# A minibinder against a Candidatus Thioglobus histidine kinase

The target was a histidine kinase from Candidatus Thioglobus, possibly a single domain of it. The site was a long, mostly helical surface mixing hydrophobic and charged side chains.

Target sequence: MLTHQWKQPLAALMLKTGTVRDKIQMLDIEDKDQKFLTKNLEGVESILNDQNHLIQDFRDFFHPNKEGTLFNLARAVKSSIEVLDGLFVKSDIKLDIGIDEKIEIIGIERDLRHVIINILKNAVDQINDKEVENPTITLTAIKKGCCTEIDIEDNAGGIDKDIIKTIFEPYVSTKQLNGTGLGLYISKRITQESFKGDISVENTKNGAKFCIVLLGNGEMEKSCSQNNLTIK

Starting binder, 80 residues: SKKAERAIEALQEQLEKRLEKLENAVDKLEKKEDEEEKEKIKAEIIELITEVTALAVALSPMQQPLFFEFFAEAEEEEEQ

Backbone model:
């Protein structure tokens, strides 16, 4: 399989790169030369590591045993936050949650958690990179007819105007946003395929706001598809 | 698609080869005492790391097209 074929060569390349970097750090050379060489190898390691994470995300998304169930949205959000709890505490991030505890979603809970975790992690990375003062992430969710809207907003200064319109396209990224450029693309595909919804983003005064729209399955899904996603 | 897969494998092999050369040059530098030879080996190391960096960057963009095509094929099969 293609993903297995790539994973083993990546692991070997990462190990060799690390070995060379360690040896360079032990050389008796000028600090300027050592910093230049080490920085380049750290860049190579970062590129290879991002590819390894991408392969794992691909395997998780295309797992063949997917069957939708009814699950509680607030519970899914809480589980997603717990995965990142150490990062929120380490970065002193105020997390503000406003979710109706009664909202239930039909779909694969793990798929939604992947989307939420990816968006939250992007916000944490932006906050840390920009050393944001009083960092805040706000997550709200409301039911609007047969749709559910989840908003995740940060105060990390927003997304560059040059890339915001294309941020969900494959391979669009900055140094600290969307890593390899596939995380948000995969998140949008999951939302569209597993939940018959969509993801969008806009800049606010102080940050970026991601909006996830979810539709249910069955009767409600059919009604929502025809009426709520189409703009005249 | 099979052409792109072979191109990625070739880039990975080239990167591995350059990393091995780089490691060997680093080992040589550690053992040398002559300052003129050390400077020549340092120049070789700088050239090799530049090549390693360029190959890593090229590997990332090349994998992007293959990765996208692979996802498109998997999604098509899943919809059936």

Binder helix 1 lay along the target's N-terminal stretch, while helix 2 ran from target I29 to F62 and R189. All structures and binding outcomes here were computed, not measured. Swaps always refer to the binder, and their contact partners to the target.

## L59→F/Q63→I/L66→Q

In helix 2, binder L59 grazed L48, Q63 rested on Q51, and L66 lay against W6. With these swaps, modelled binding held steady, so the starting design remained the current lead. F59 reached L10 and I63 made a backbone hydrogen bond to T180, perhaps offsetting Q66's loss of W6.

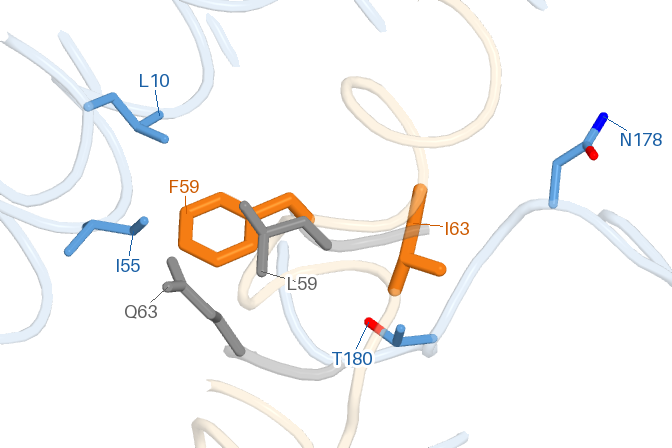
Q63→I and L59→F near target L10, I55 and T180, with old side chains gray, new ones orange and target residues blue. Here and below, any dashes link polar atoms that lie close in one sampled model; a bond that most other predictions lack is treated as absent in the text.

## V26→Y/I49→V/E78→A

Binder V26, in helix 1, touched K23, I24 and L27; I49 met L37, N40 and L41; E78 had no stable partner. Predicted binding was judged worse than the current lead's. V49 kept its partners and A78 brushed F62, but Y26 lost I24, suggesting that the ring fitted poorly.

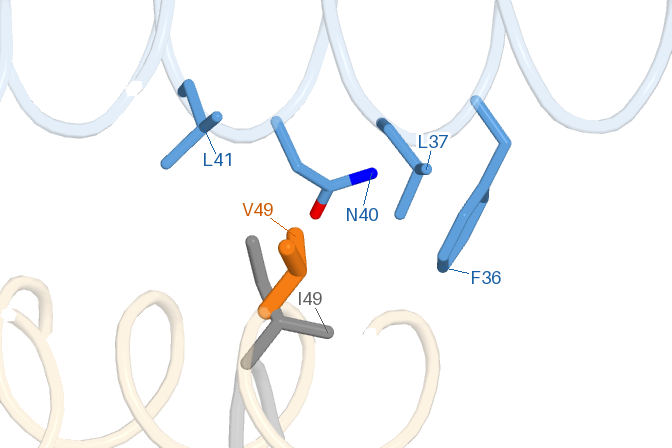
I49→V beside target L37, N40 and L41.

## F67→M/E75→R

Late in helix 2, binder F67 contacted F58 and L182, and E75 formed a salt bridge with R189. The swaps strengthened predicted binding, and this mutant became the current lead. In a shifted pose, M67 met W6, I55 and F58, while R75 lay on F62 and hydrogen-bonded to F61's backbone. Flexible methionine may have settled more easily among these hydrophobic residues, though neither swap was tested alone.

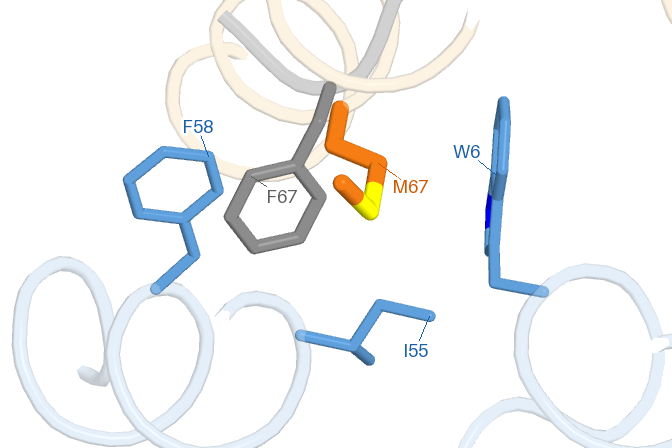
F67→M among target W6, I55 and F58.

## L19→E/V26→I/E39→K

Binder L19, in helix 1, lay against K16 and T17, V26 touched K23, I24 and L27, and E39 had no regular partner. The computed effect on binding was a large reduction. The mutant could not be placed reliably, so no contacts explained the loss.

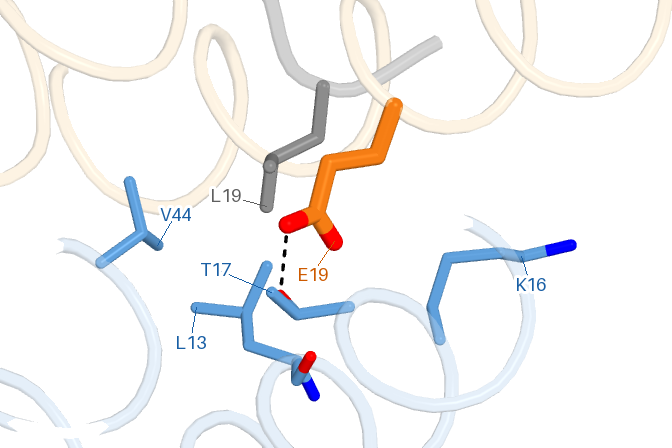
L19→E near target L13, K16 and T17.

## E16→D/K42→E/L59→I

Binder E16 grazed L13, K42 paired with D33, and L59 brushed L13 and Q51. The mutant was predicted to fall far short of the current lead. E42 put a negative charge beside D33, plausibly turning attraction into repulsion. D16 gained a salt bridge to K16, but binder E23 lost its own, and I59 remained peripheral.

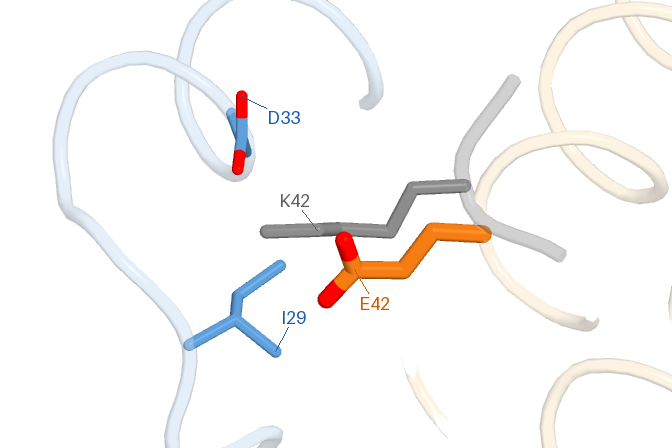
K42→E beside target I29 and D33.

## P61→M/F68→L/R75→K

Binder P61 contacted Y171, including a backbone hydrogen bond; F68 met F58, F62 and R189; R75 touched F61 and F62. Modelled binding stayed level, and the current lead stood. M61 disengaged, but binder Q64 took over Y171, and L68 met P170, Y171, L182 and Y185. K75 paired with E193 while sitting near like-charged R189. Gains and losses apparently balanced.

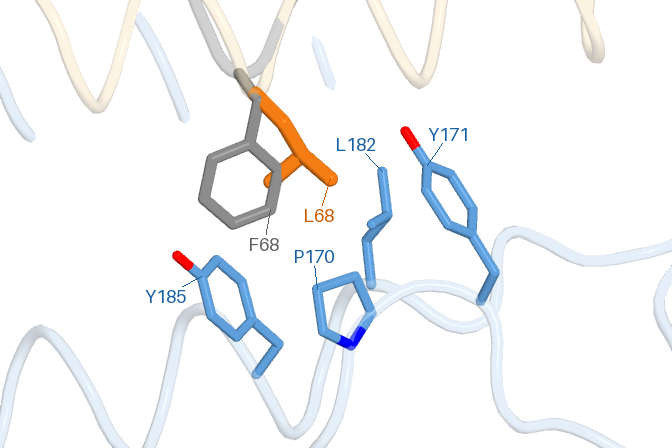
F68→L among target P170, Y171, L182 and Y185.

## E23→L/I45→K/F68→L

Binder E23 bridged K16 and K23 and touched V20, I45 sat on L37, and F68 met F58, F62 and R189. Predicted binding was judged far worse, with no trustworthy pose. Since F68→L had been tolerated in the previous mutant, likelier causes were losing two salt bridges or putting lysine against hydrophobic L37.

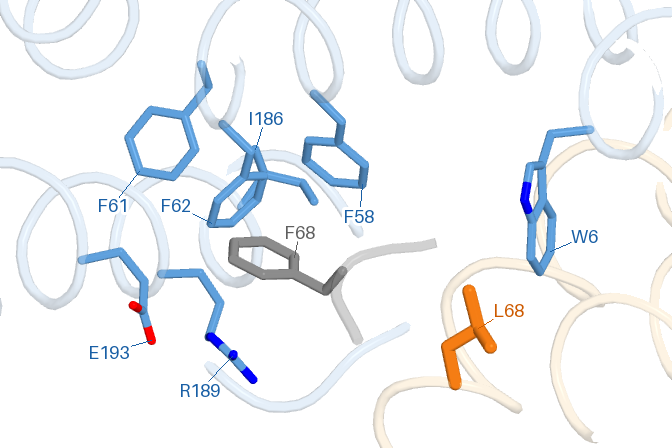
F68→L laid onto the earlier pose, near target F58, F62 and R189.

## M67→I/F71→W

Binder M67 touched W6, I55 and F58, and F71 touched I55, F58, R59 and F62. The swaps left computed binding essentially unchanged and were not kept. I67 traded W6 for L54, and W71 spread across F58, F61, F62, Y185 and R189. Binder F68 lost F58 and F62, so the larger ring may only have redistributed the packing.

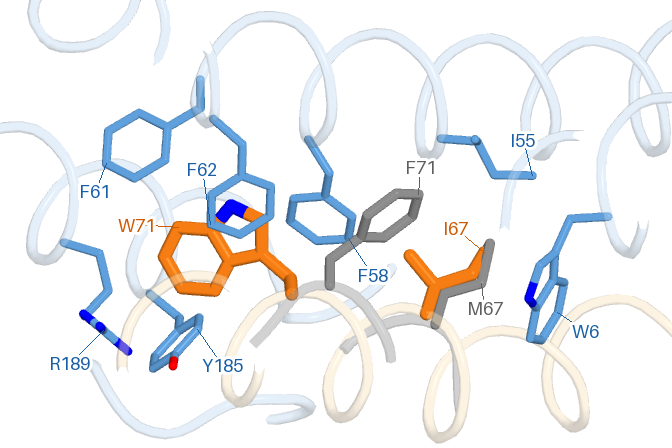
F71→W and M67→I near target I55, F58, F62 and Y185.

## I45→L/I46→Y/I49→V

Early in helix 2, binder I45 met L37, I46 met F36, and I49 met L37, N40 and L41. The predicted effect was an improvement, making this the current lead. L45 and V49 kept the same partners, while Y46 covered D33, F36 and L37 and hydrogen-bonded to D33. Tyrosine's ring and hydroxyl plausibly suited this mixed patch, but its contribution was not isolated.

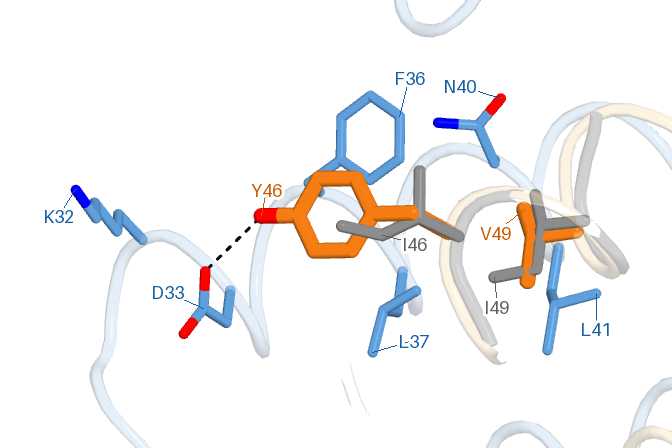
I49→V and I46→Y along target D33, F36, L37 and L41.

## L19→E/V26→I

Binder L19 again rested on K16 and T17, and V26 on K23, I24 and L27. The mutant underperformed the current lead in the prediction. Both positions kept their partners, and E19 even hydrogen-bonded to T17, so the contacts offered no explanation. Partly burying a charge may have been costly.

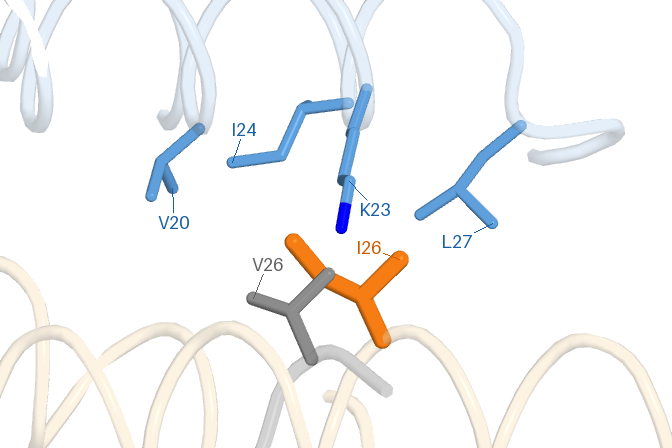
V26→I beside target K23, I24 and L27.

## L59→F/L66→Q/E78→K

Binder L59 skimmed L10, L48 and Q51, L66 lay on W6, and E78 brushed F62. Modelled binding held steady, and the swaps were dropped. F59 engaged L10 and made a backbone hydrogen bond to Q51, possibly compensating for Q66 and K78, which had no lasting partners.

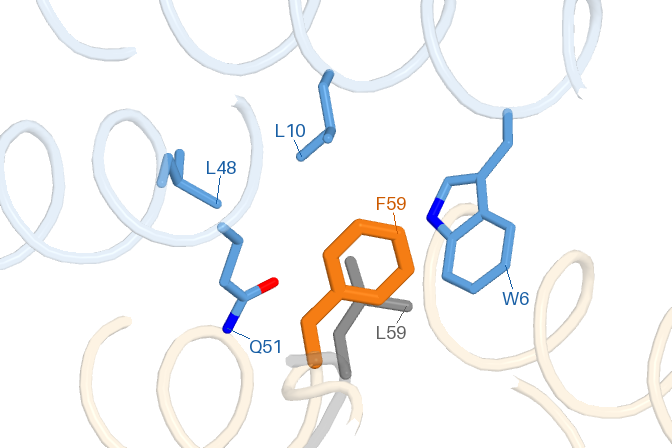
L59→F near target L10, L48 and Q51.

## L19→E/L59→F/F68→H

Binder L19 touched K16 and T17, L59 skimmed L10, L48 and Q51, and F68 rested on F58. Predicted binding was judged worse. The pose moved, F59 met L10 and L48, and E19 again hydrogen-bonded to T17, while H68 disengaged. Either polar replacement could have sacrificed useful hydrophobic packing.

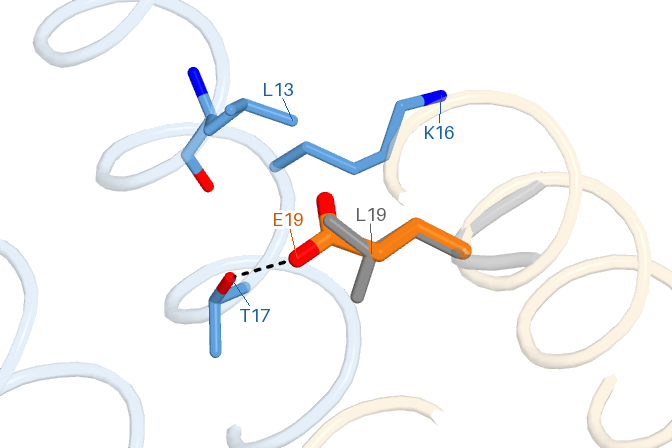
L19→E beside target L13, K16 and T17.

## V52→I/Q63→I/F71→M

Along helix 2, binder V52 touched V44, Q63 touched W6 and Q51, and F71 touched F58 and R59. The swaps strengthened computed binding and entered the current lead. In a shifted pose, I52 kept V44, I63 added L54 and I55, and M71 nestled among F58, F61, F62 and Y185. Closer hydrophobic fit was the likely reason, although Q63→I had brought no gain in its earlier combination.

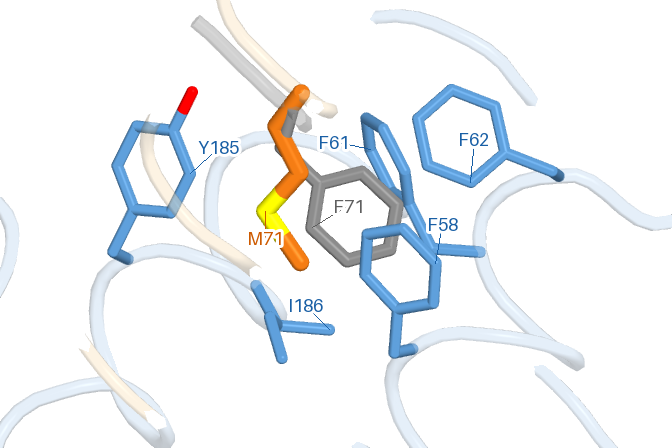
F71→M among target F58, F61, F62 and Y185.

## A56→Y/L66→Y/F68→W

Binder A56 sat against V44 and I47, L66 against W6, and F68 against P170 and Y171. The predicted effect was a large reduction in binding. Y56 hydrogen-bonded to T17 and L13's backbone, and Y66 kept W6, but W68 disengaged. The pose shifted, and binder L22, I52 and I63 each lost a hydrophobic partner, suggesting that the added bulk pried the helices out of position.

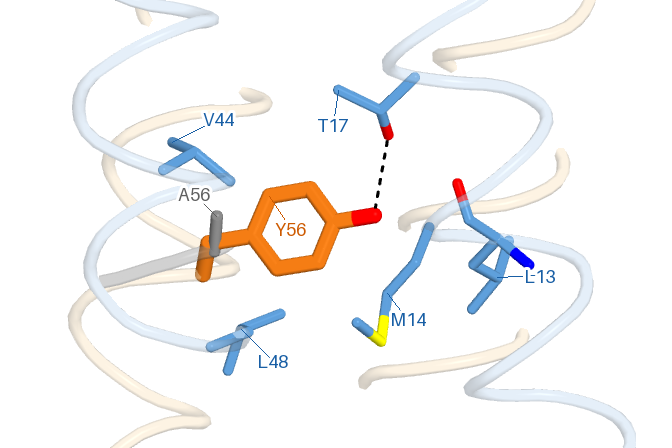
A56→Y near target L13, T17, V44 and L48.

## L59→F/L66→Q

Binder L59 lightly touched L10 and L48, and L66 lay on W6. The mutant was predicted to underperform the current lead. F59 engaged L10, L13 and L48, and Q66 kept W6, but binder S60 lost its backbone hydrogen bond to Q51 and helix 1 lost some packing. The pair had appeared in neutral mutants of earlier leads, so its effect seemed to depend on context.

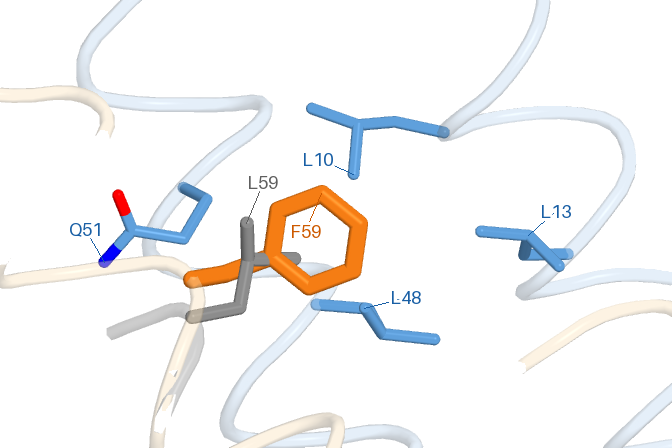
L59→F among target L10, L13 and L48.

## E5→L/D27→Y/Y46→F

Binder E5 touched W6, D27 paired with K23, and Y46 covered D33, F36 and L37, hydrogen-bonding to D33. Modelled binding stayed level, leaving the current lead in place. L5 only grazed Q5, Y27 disengaged, and F46 kept the packing without the hydrogen bond. Neither lost polar interaction therefore seemed essential.

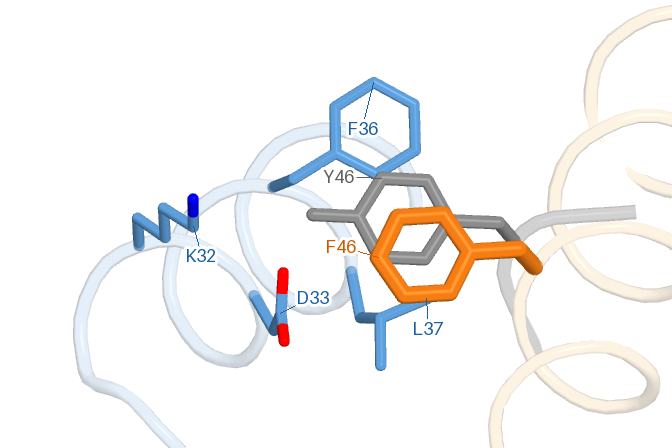
Y46→F beside target D33, F36 and L37.

## Q12→V/T50→N/R75→Q

Binder Q12 touched L13, T50 brushed F36, and R75 paired with E193 near like-charged R189. Predicted binding was judged equivalent, and the swaps were not kept. V12 and N50 retained their partners, while Q75 only skimmed Y185 and R189. Losing both an attraction and a repulsion may have cancelled out.

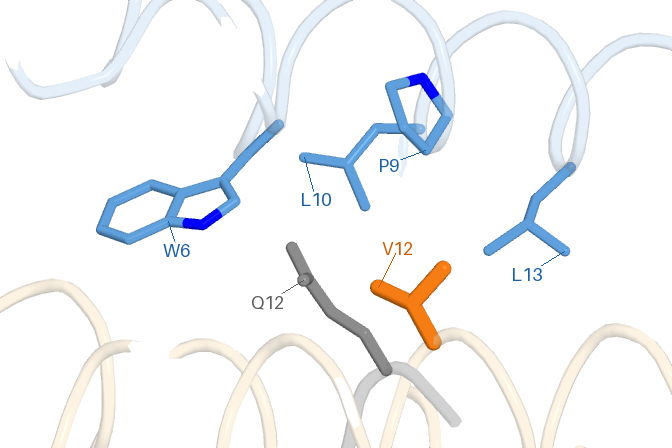
Q12→V near target P9, L10 and L13.

## The final design

The best design carried I45→L/I46→Y/I49→V/V52→I/Q63→I/F67→M/F71→M/E75→R, all in helix 2. It was predicted to bind far better than the start, with a confidently modelled interface.

Final sequence: SKKAERAIEALQEQLEKRLEKLENAVDKLEKKEDEEEKEKIKAELYELVTEITALAVALSPMIQPLMFEFMAEAREEEEQ

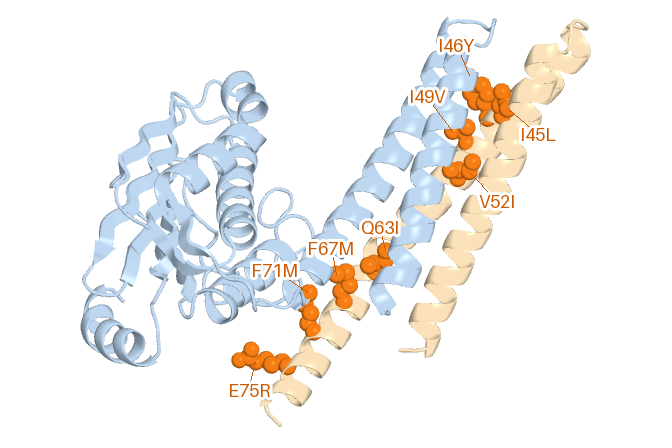
The final complex, with the target pale blue, the binder pale orange and changed side chains as orange spheres.

## What this target wants from a binder

The predictions favored a hydrophobic stripe along binder helix 2: aliphatic residues at 45, 49 and 52 against target L37, L41 and V44, an aromatic at 46 over F36, and a small residue at 56. Farther along, they favored binder I63 against W6, L54 and I55, methionines at 67 and 71 around F58, and phenylalanine or leucine at 68. In helix 1, they favored keeping L19 and V26.

The favored charges were binder E23 between target K16 and K23, and binder K42 beside D33; position 75 was permissive. Mutants with charges at 19 or 45, leucine at 23, an acid at 42, histidine at 68, or larger rings at 26, 56 or 68 were predicted to bind worse. Because swaps always came in groups, these preferences remain inferences.